The target is a DUF469 domain-containing protein from Gammaproteobacteria.

Target sequence: MTTSTKNRRLRKKLYLDEFAVMGFDFSCKLNAESGLDPEQFFDTLIDFIDAQDLMIDIGGSKFEFVGYVTTAARYGSATEANRTDLTALLSSIAGVEDVVVSEMTDAYYGM

Starting binder, a 74-residue minibinder: PPYNYFSIGPIPGYTAENYKVLYRLLMMANERLVIPEVKEKAQKIAEKYILEEGIKTDAELRKIIDDQLKEYGQ

Co-folded model of the target and the binder:
Amino acid sequence: MTTSTKNRRLRKKLYLDEFAVMGFDFSCKLNAESGLDPEQFFDTLIDFIDAQDLMIDIGGSKFEFVGYVTTAARYGSATEANRTDLTALLSSIAGVEDVVVSEMTDAYYGM
Amino acid sequence: PPYNYFSIGPIPGYTAENYKVLYRLLMMANERLVIPEVKEKAQKIAEKYILEEGIKTDAELRKIIDDQLKEYGQ
């Protein structure tokens, strides 16, 4: 039995193997009684995402946020450092609760 | 995950400012109790023109919402 691997161009086009794009999910809640403004929280989070050269798919409710984070680089993946830094940011903000940051997943095939 | 209040991204090439403007649009629509269909259309319009026209002010965002309400059924 033979298996064939796709050539480099196809692997790159299909985001496979060395061209896989890894990212991570997060979720959190804002304590409505804390005085934390959701708009200010959003700005802080987005500024962090931008500063780390990341992209984000983000949504939720007024006080609940869920996102998926990947690298903004042309090729590559979010890193463990990105993951731990986001966890630290969210945990550092007064009024932010129930912080969950996932393990890395494949953005195209692993979700 | 349910994005019933807002959903943004990922949008390659969008700046942090673009995300913030879109978030403000969606919060403005939510405060006005705009139905999901009108909110989604307003978001698509903003996403399409944000880099070209530089949508930035509350008045510009409000106009997008108003125009979609009028088109939807007045």

The target's site combines a helical face (P38, E39, F42, D43, I46, D47, D50), strand residues (M55 to G59, and F65) and a loop (G60 to K62). The binder meets it with an N-terminal loop and helix 1. All structures and outcomes here come from computation, not experiment. Each design edits the parent, the best binder so far, and every edited residue is the binder's.

## Design 1

What happens with Y19->W + R24->E, both in helix 1?

Result: The design comes out far behind in the prediction, with no reliable placement on the target. In the parent, Y19 lies against target F42, I46 and I56 and hydrogen-bonds to the I56 backbone, while R24 touches target E39. Tryptophan may be too bulky, or glutamate may be repelled by the acidic helix.

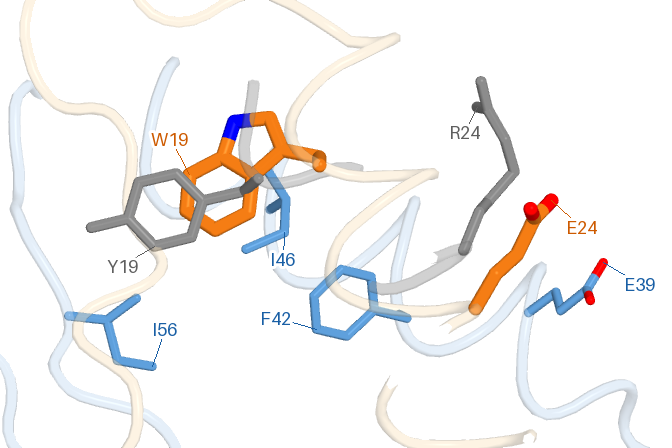
Y19->W + R24->E near target E39, F42, I46 and I56, with old side chains gray, new ones orange and target residues blue. The close-ups each come from a single predicted structure, whose polar contacts are dashed; the text goes by what most predictions agree on, which may be fewer bonds.

## Design 2

How does I8->L + A16->S, in the loop and helix 1, fare?

Result: It falls behind in the prediction. L8 keeps the backbone hydrogen bond to target I58, but S16 only grazes target D50, where alanine sat snugly. That looser fit, or leucine's different branching, may outweigh a new salt bridge from binder E31 to target K62.

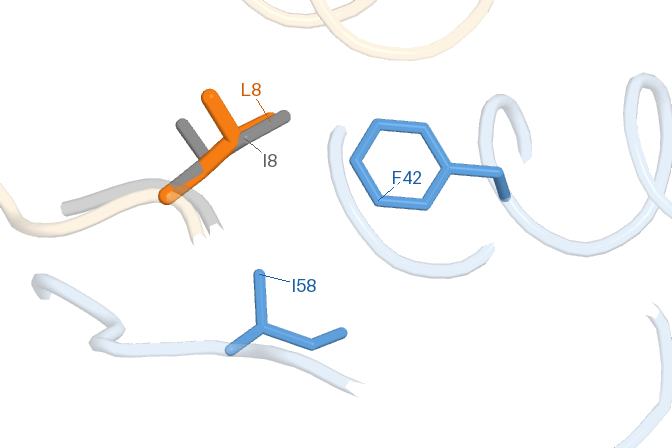
I8->L beside target F42 and I58.

## Design 3

What do two aromatics in the loop, I8->Y + P10->W, do?

Result: The prediction puts this design far behind. Y8 packs against target F42 and I58, and W10 meets target M55 in place of D57. However, binder Y19 loses target F42, I46 and its hydrogen bond to I56, suggesting that the added bulk displaces it.

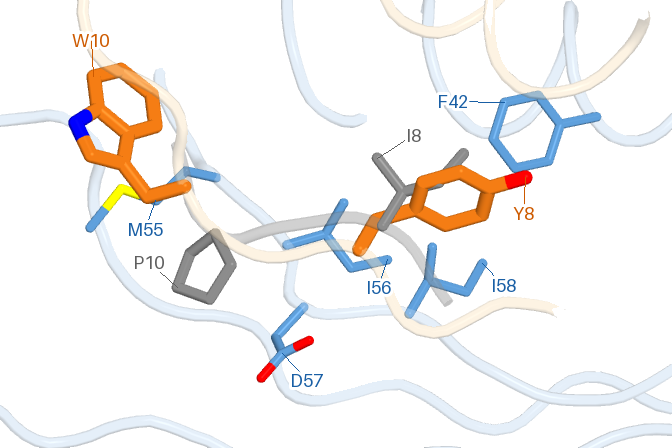
I8->Y + P10->W with target F42 and M55 to I58.

## Design 4

How does helix 1 take A16->Y + Y23->L?

Result: The pair comes out far behind in the prediction, and no dependable complex emerges. A large ring may not fit where alanine meets target D50, and leucine may not replace Y23's broad contact with target E39, F42 and F65.

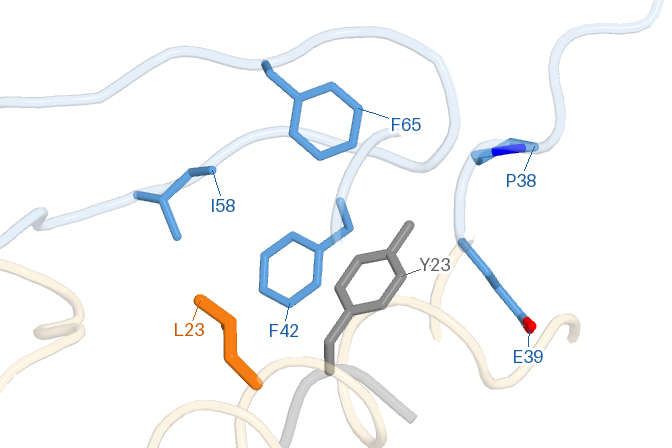
Y23->L among target P38, E39, F42, I58 and F65.

## Design 5

What follows from F6->H + I8->H in the loop?

Result: This design lands far behind in the prediction, its binding mode uncertain. In the parent, F6 covers target F42, I58, G59, G60 and F65, and the backbones of F6 and I8 bond to target G60 and I58 respectively. Polar histidines probably suit this largely nonpolar surface poorly.

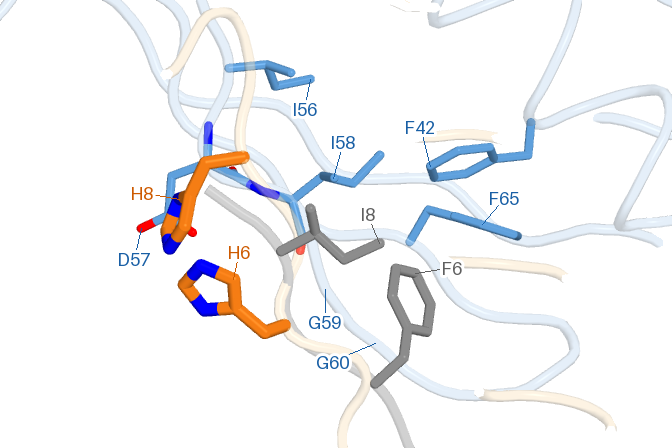
F6->H + I8->H laid onto the parent's pose, near target F42, I56 to G60 and F65.

## Design 6

Where does P10->R + Y23->M, in the loop and helix 1, leave the binder?

Result: It ends far behind in the prediction. R10 forms a salt bridge with target D57, but M23 keeps only target F42 of tyrosine's three partners. The binder shifts, and its Y5 loses a backbone bond to target G60. The new charge pair apparently cannot compensate.

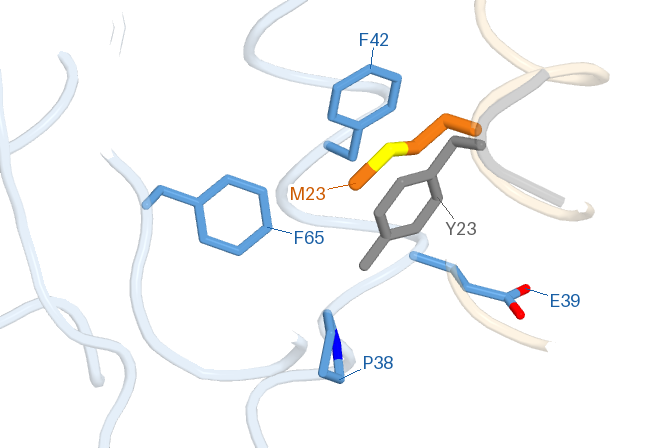
Y23->M facing target P38, E39, F42 and F65.

## Design 7

What is the effect of Y3->L + N4->D near the N-terminus?

Result: The design comes out ahead in the prediction and becomes the parent. Both old residues only brush target G60. L3 makes no lasting contact, while D4 lies loosely by target G60, S61 and K62, whose positive charge may favor it. Binder F6 gains target S61, as Y5 loses that contact and its bond to target G60. Neither edit can be credited alone.

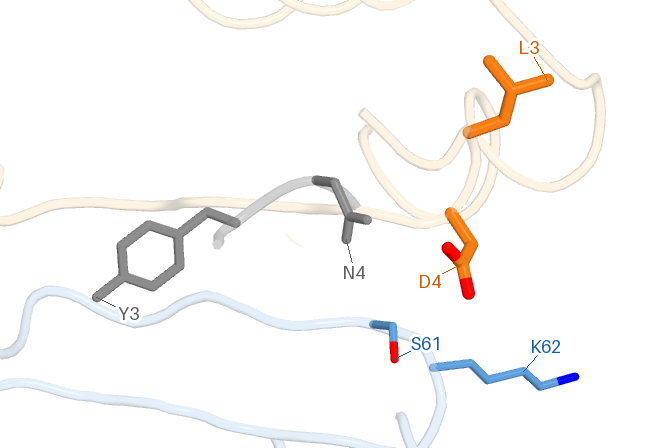
Y3->L + N4->D near target S61 and K62, with the old binder laid onto the new pose.

## Design 8

How do the smaller side chains of F6->S + Y19->L perform?

Result: The prediction leaves them far behind. S6 merely skims target I58 and G59, losing phenylalanine's packing and the backbone bond to target G60. L19 still reaches target F42 and I46, but not I56. Less nonpolar surface is probably buried.

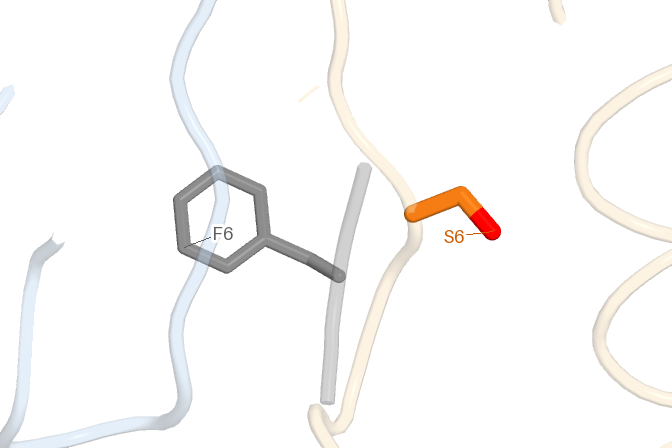
F6->S, with the old binder laid onto the new pose and no target residue close enough to draw.

## Design 9

What comes of Y19->R + R24->E in helix 1?

Result: This pair finishes far behind in the prediction. R19 forms a salt bridge with target D47 and keeps I46, but leaves F42 and I56. E24 loses arginine's light touch on target E39. The binder moves, and its F6 comes off target F42, I58 and G59, so lost packing may outweigh the salt bridge.

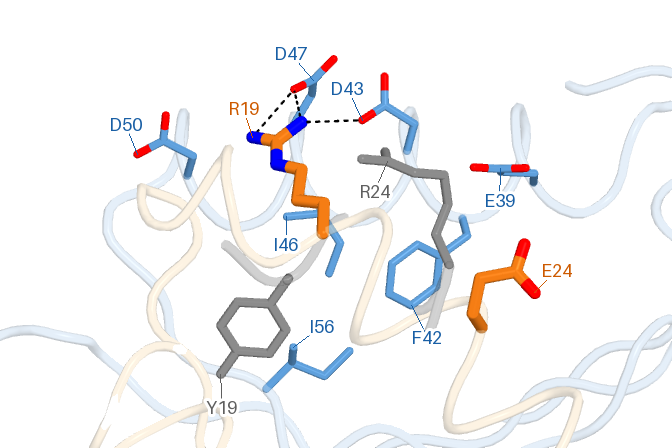
Y19->R + R24->E with target E39, F42, I46, D47 and I56.

## Design 10

How does G9->Y + Y23->I, in the loop and helix 1, compare?

Result: It trails far behind in the prediction. Y9 rests on target D57, which glycine only grazes. I23 touches target F42 and I46 but gives up E39 and F65, and binder F6 loses target I58, G60 and S61. As with leucine and methionine, isoleucine may lack the tyrosine ring's reach, though each comes with a second edit.

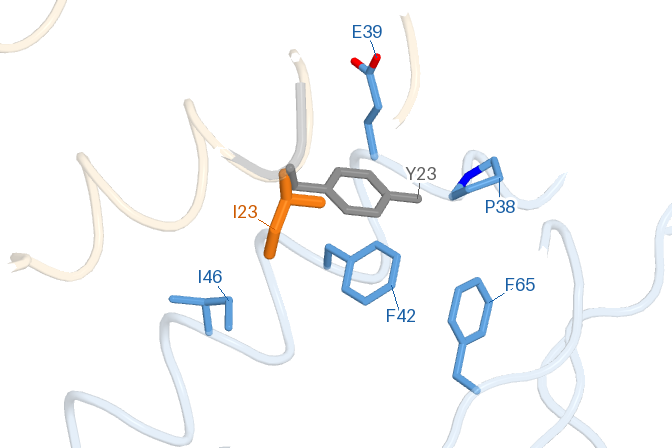
Y23->I near target P38, E39, F42, I46 and F65.

## Design 11

What does G9->P + L51->K, in the loop and helix 2, bring?

Result: The prediction places it ahead, and both edits carry forward. P9, like glycine, only skirts target I56 and D57, and position 51 stays off the interface. Binder P10 gains target I56, but F6 and Y19 lose target F42, and Y19 loses its hydrogen bond. These contacts hardly explain the gain; proline may stiffen the loop in a useful shape.

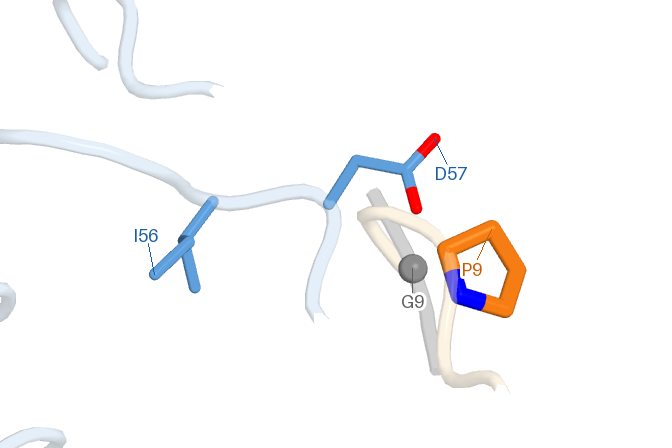
G9->P beside target I56 and D57.

## Design 12

What happens with S7->D + Y72->E, in the loop and helix 3?

Result: The design drops far behind in the prediction. Serine sits lightly against target D57, I58 and G59, whereas aspartate brings a negative charge close to D57, making repulsion plausible. Position 72 has no regular target contact before or after.

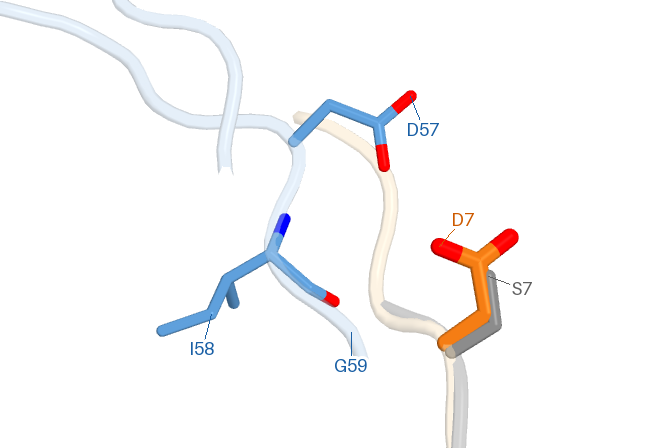
S7->D beside target D57, I58 and G59.

## Design 13

And S7->D + V38->N, with the second edit in helix 2?

Result: This too comes out far behind in the prediction. D7 again approaches target D57. Position 38 stays clear of the target, though a polar residue there could affect the binder's fold.

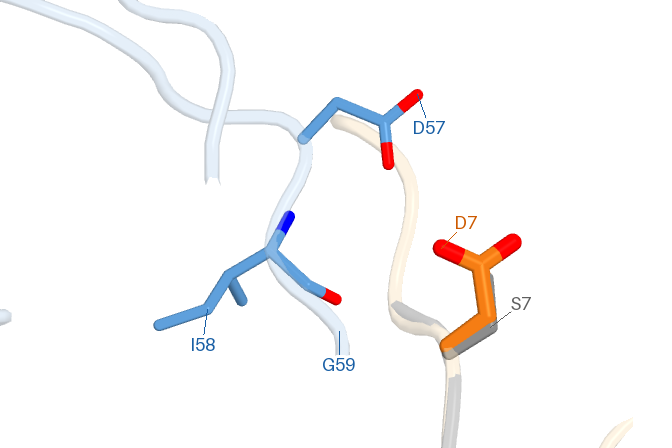
S7->D near target D57, I58 and G59.

## Design 14

How do the loop edits Y14->F + I35->S fare?

Result: They come out behind in the prediction. Neither position holds a target contact before or after, so the interface offers no explanation. Losing a hydroxyl or a nonpolar side chain might alter the binder's own packing.

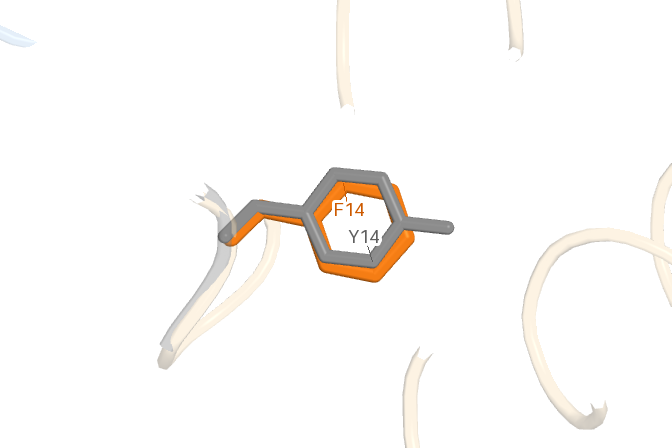
Y14->F, with no target residue close enough to draw.

## Design 15

What about S7->D + E53->D, in the loop and helix 2?

Result: The prediction has it far behind. Position 53 keeps its charge and stays off the target, while D7 again sits near target D57. The same outcome with three different partner edits points to S7->D as the likely cause.

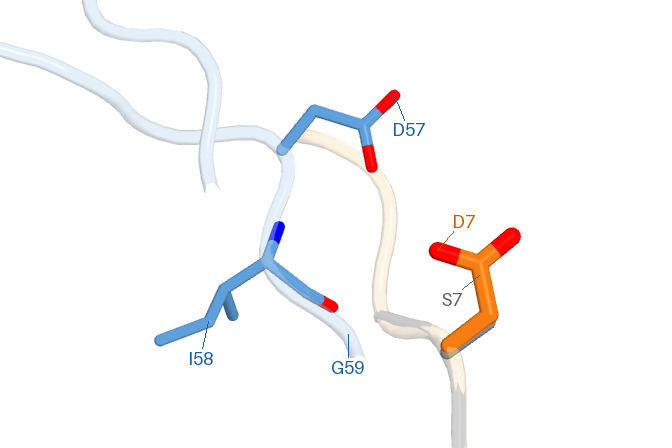
S7->D alongside target D57, I58 and G59.

## Design 16

What follows from F6->Y + Y19->E, in the loop and helix 1?

Result: The design falls far behind in the prediction, without a trustworthy pose. A hydroxyl may not fit where F6 nestles against target I58 to S61 and F65. Alternatively, E19 may suffer from replacing a ring on target I46 with a negative charge near an acidic face.

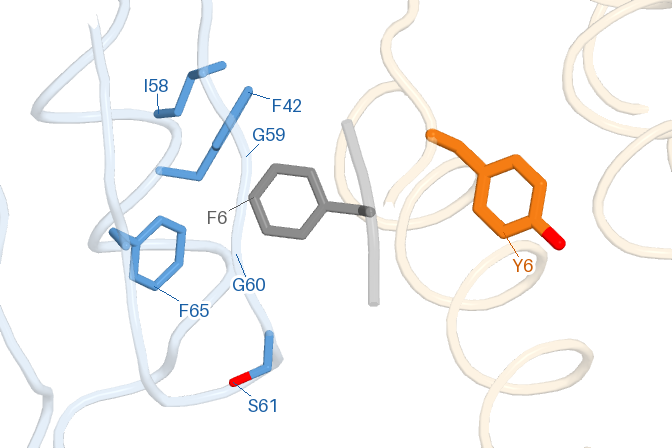
F6->Y laid onto the parent's pose, among target F42, I58 to S61 and F65.

## Design 17

How does the loop respond to D4->Y + Y5->S?

Result: It comes out far behind in the prediction. Y4 packs against target G60 and V66, and S5 replaces tyrosine's packing on target G60 with a backbone bond to it and contact with S61. These gains leave the outcome unexplained, although removing the negative charge near target K62 may matter.

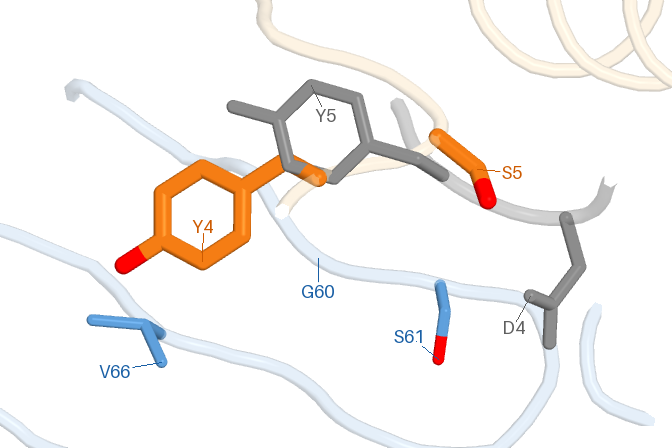
D4->Y + Y5->S near target G60, S61 and V66, with the old binder laid onto the new pose.

## What the target wants

The best binder is design 11, carrying Y3->L + N4->D + G9->P + L51->K. It comes out far ahead of the start in the prediction, with a confidently modelled interface.

Final sequence: PPLDYFSIPPIPGYTAENYKVLYRLLMMANERLVIPEVKEKAQKIAEKYIKEEGIKTDAELRKIIDDQLKEYGQ

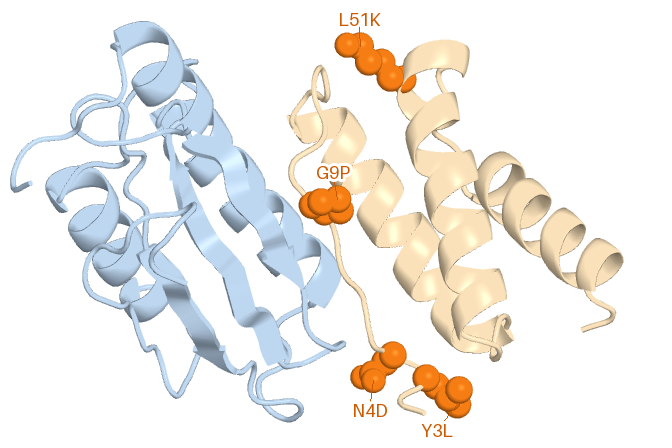
The final complex, with the target pale blue, the binder pale orange and side chains that differ from the start as orange spheres.

The predictions favor a binder loop that runs along the target's strand, with backbone bonds from F6 to target G60 and from I8 to target I58. They favor phenylalanine at 6 against target I58 and F65, isoleucine at 8 against target F42, and compact prolines at 9 and 10. On helix 1, they favor a small A16 by target D50, Y19 on target I46, and Y23 across target E39, F42 and F65. Positive side chains suit the acidic helix: binder K20 pairs with target D47, and R24 with target E39 and D43.

Because edits come in pairs, these preferences are inferences. The clearest thing to avoid is a negative charge at binder position 7, beside target D57. The predictions also discourage bulky rings at 8 and 10 together, and replacing the aromatics at 6, 19 or 23, even when a new salt bridge forms.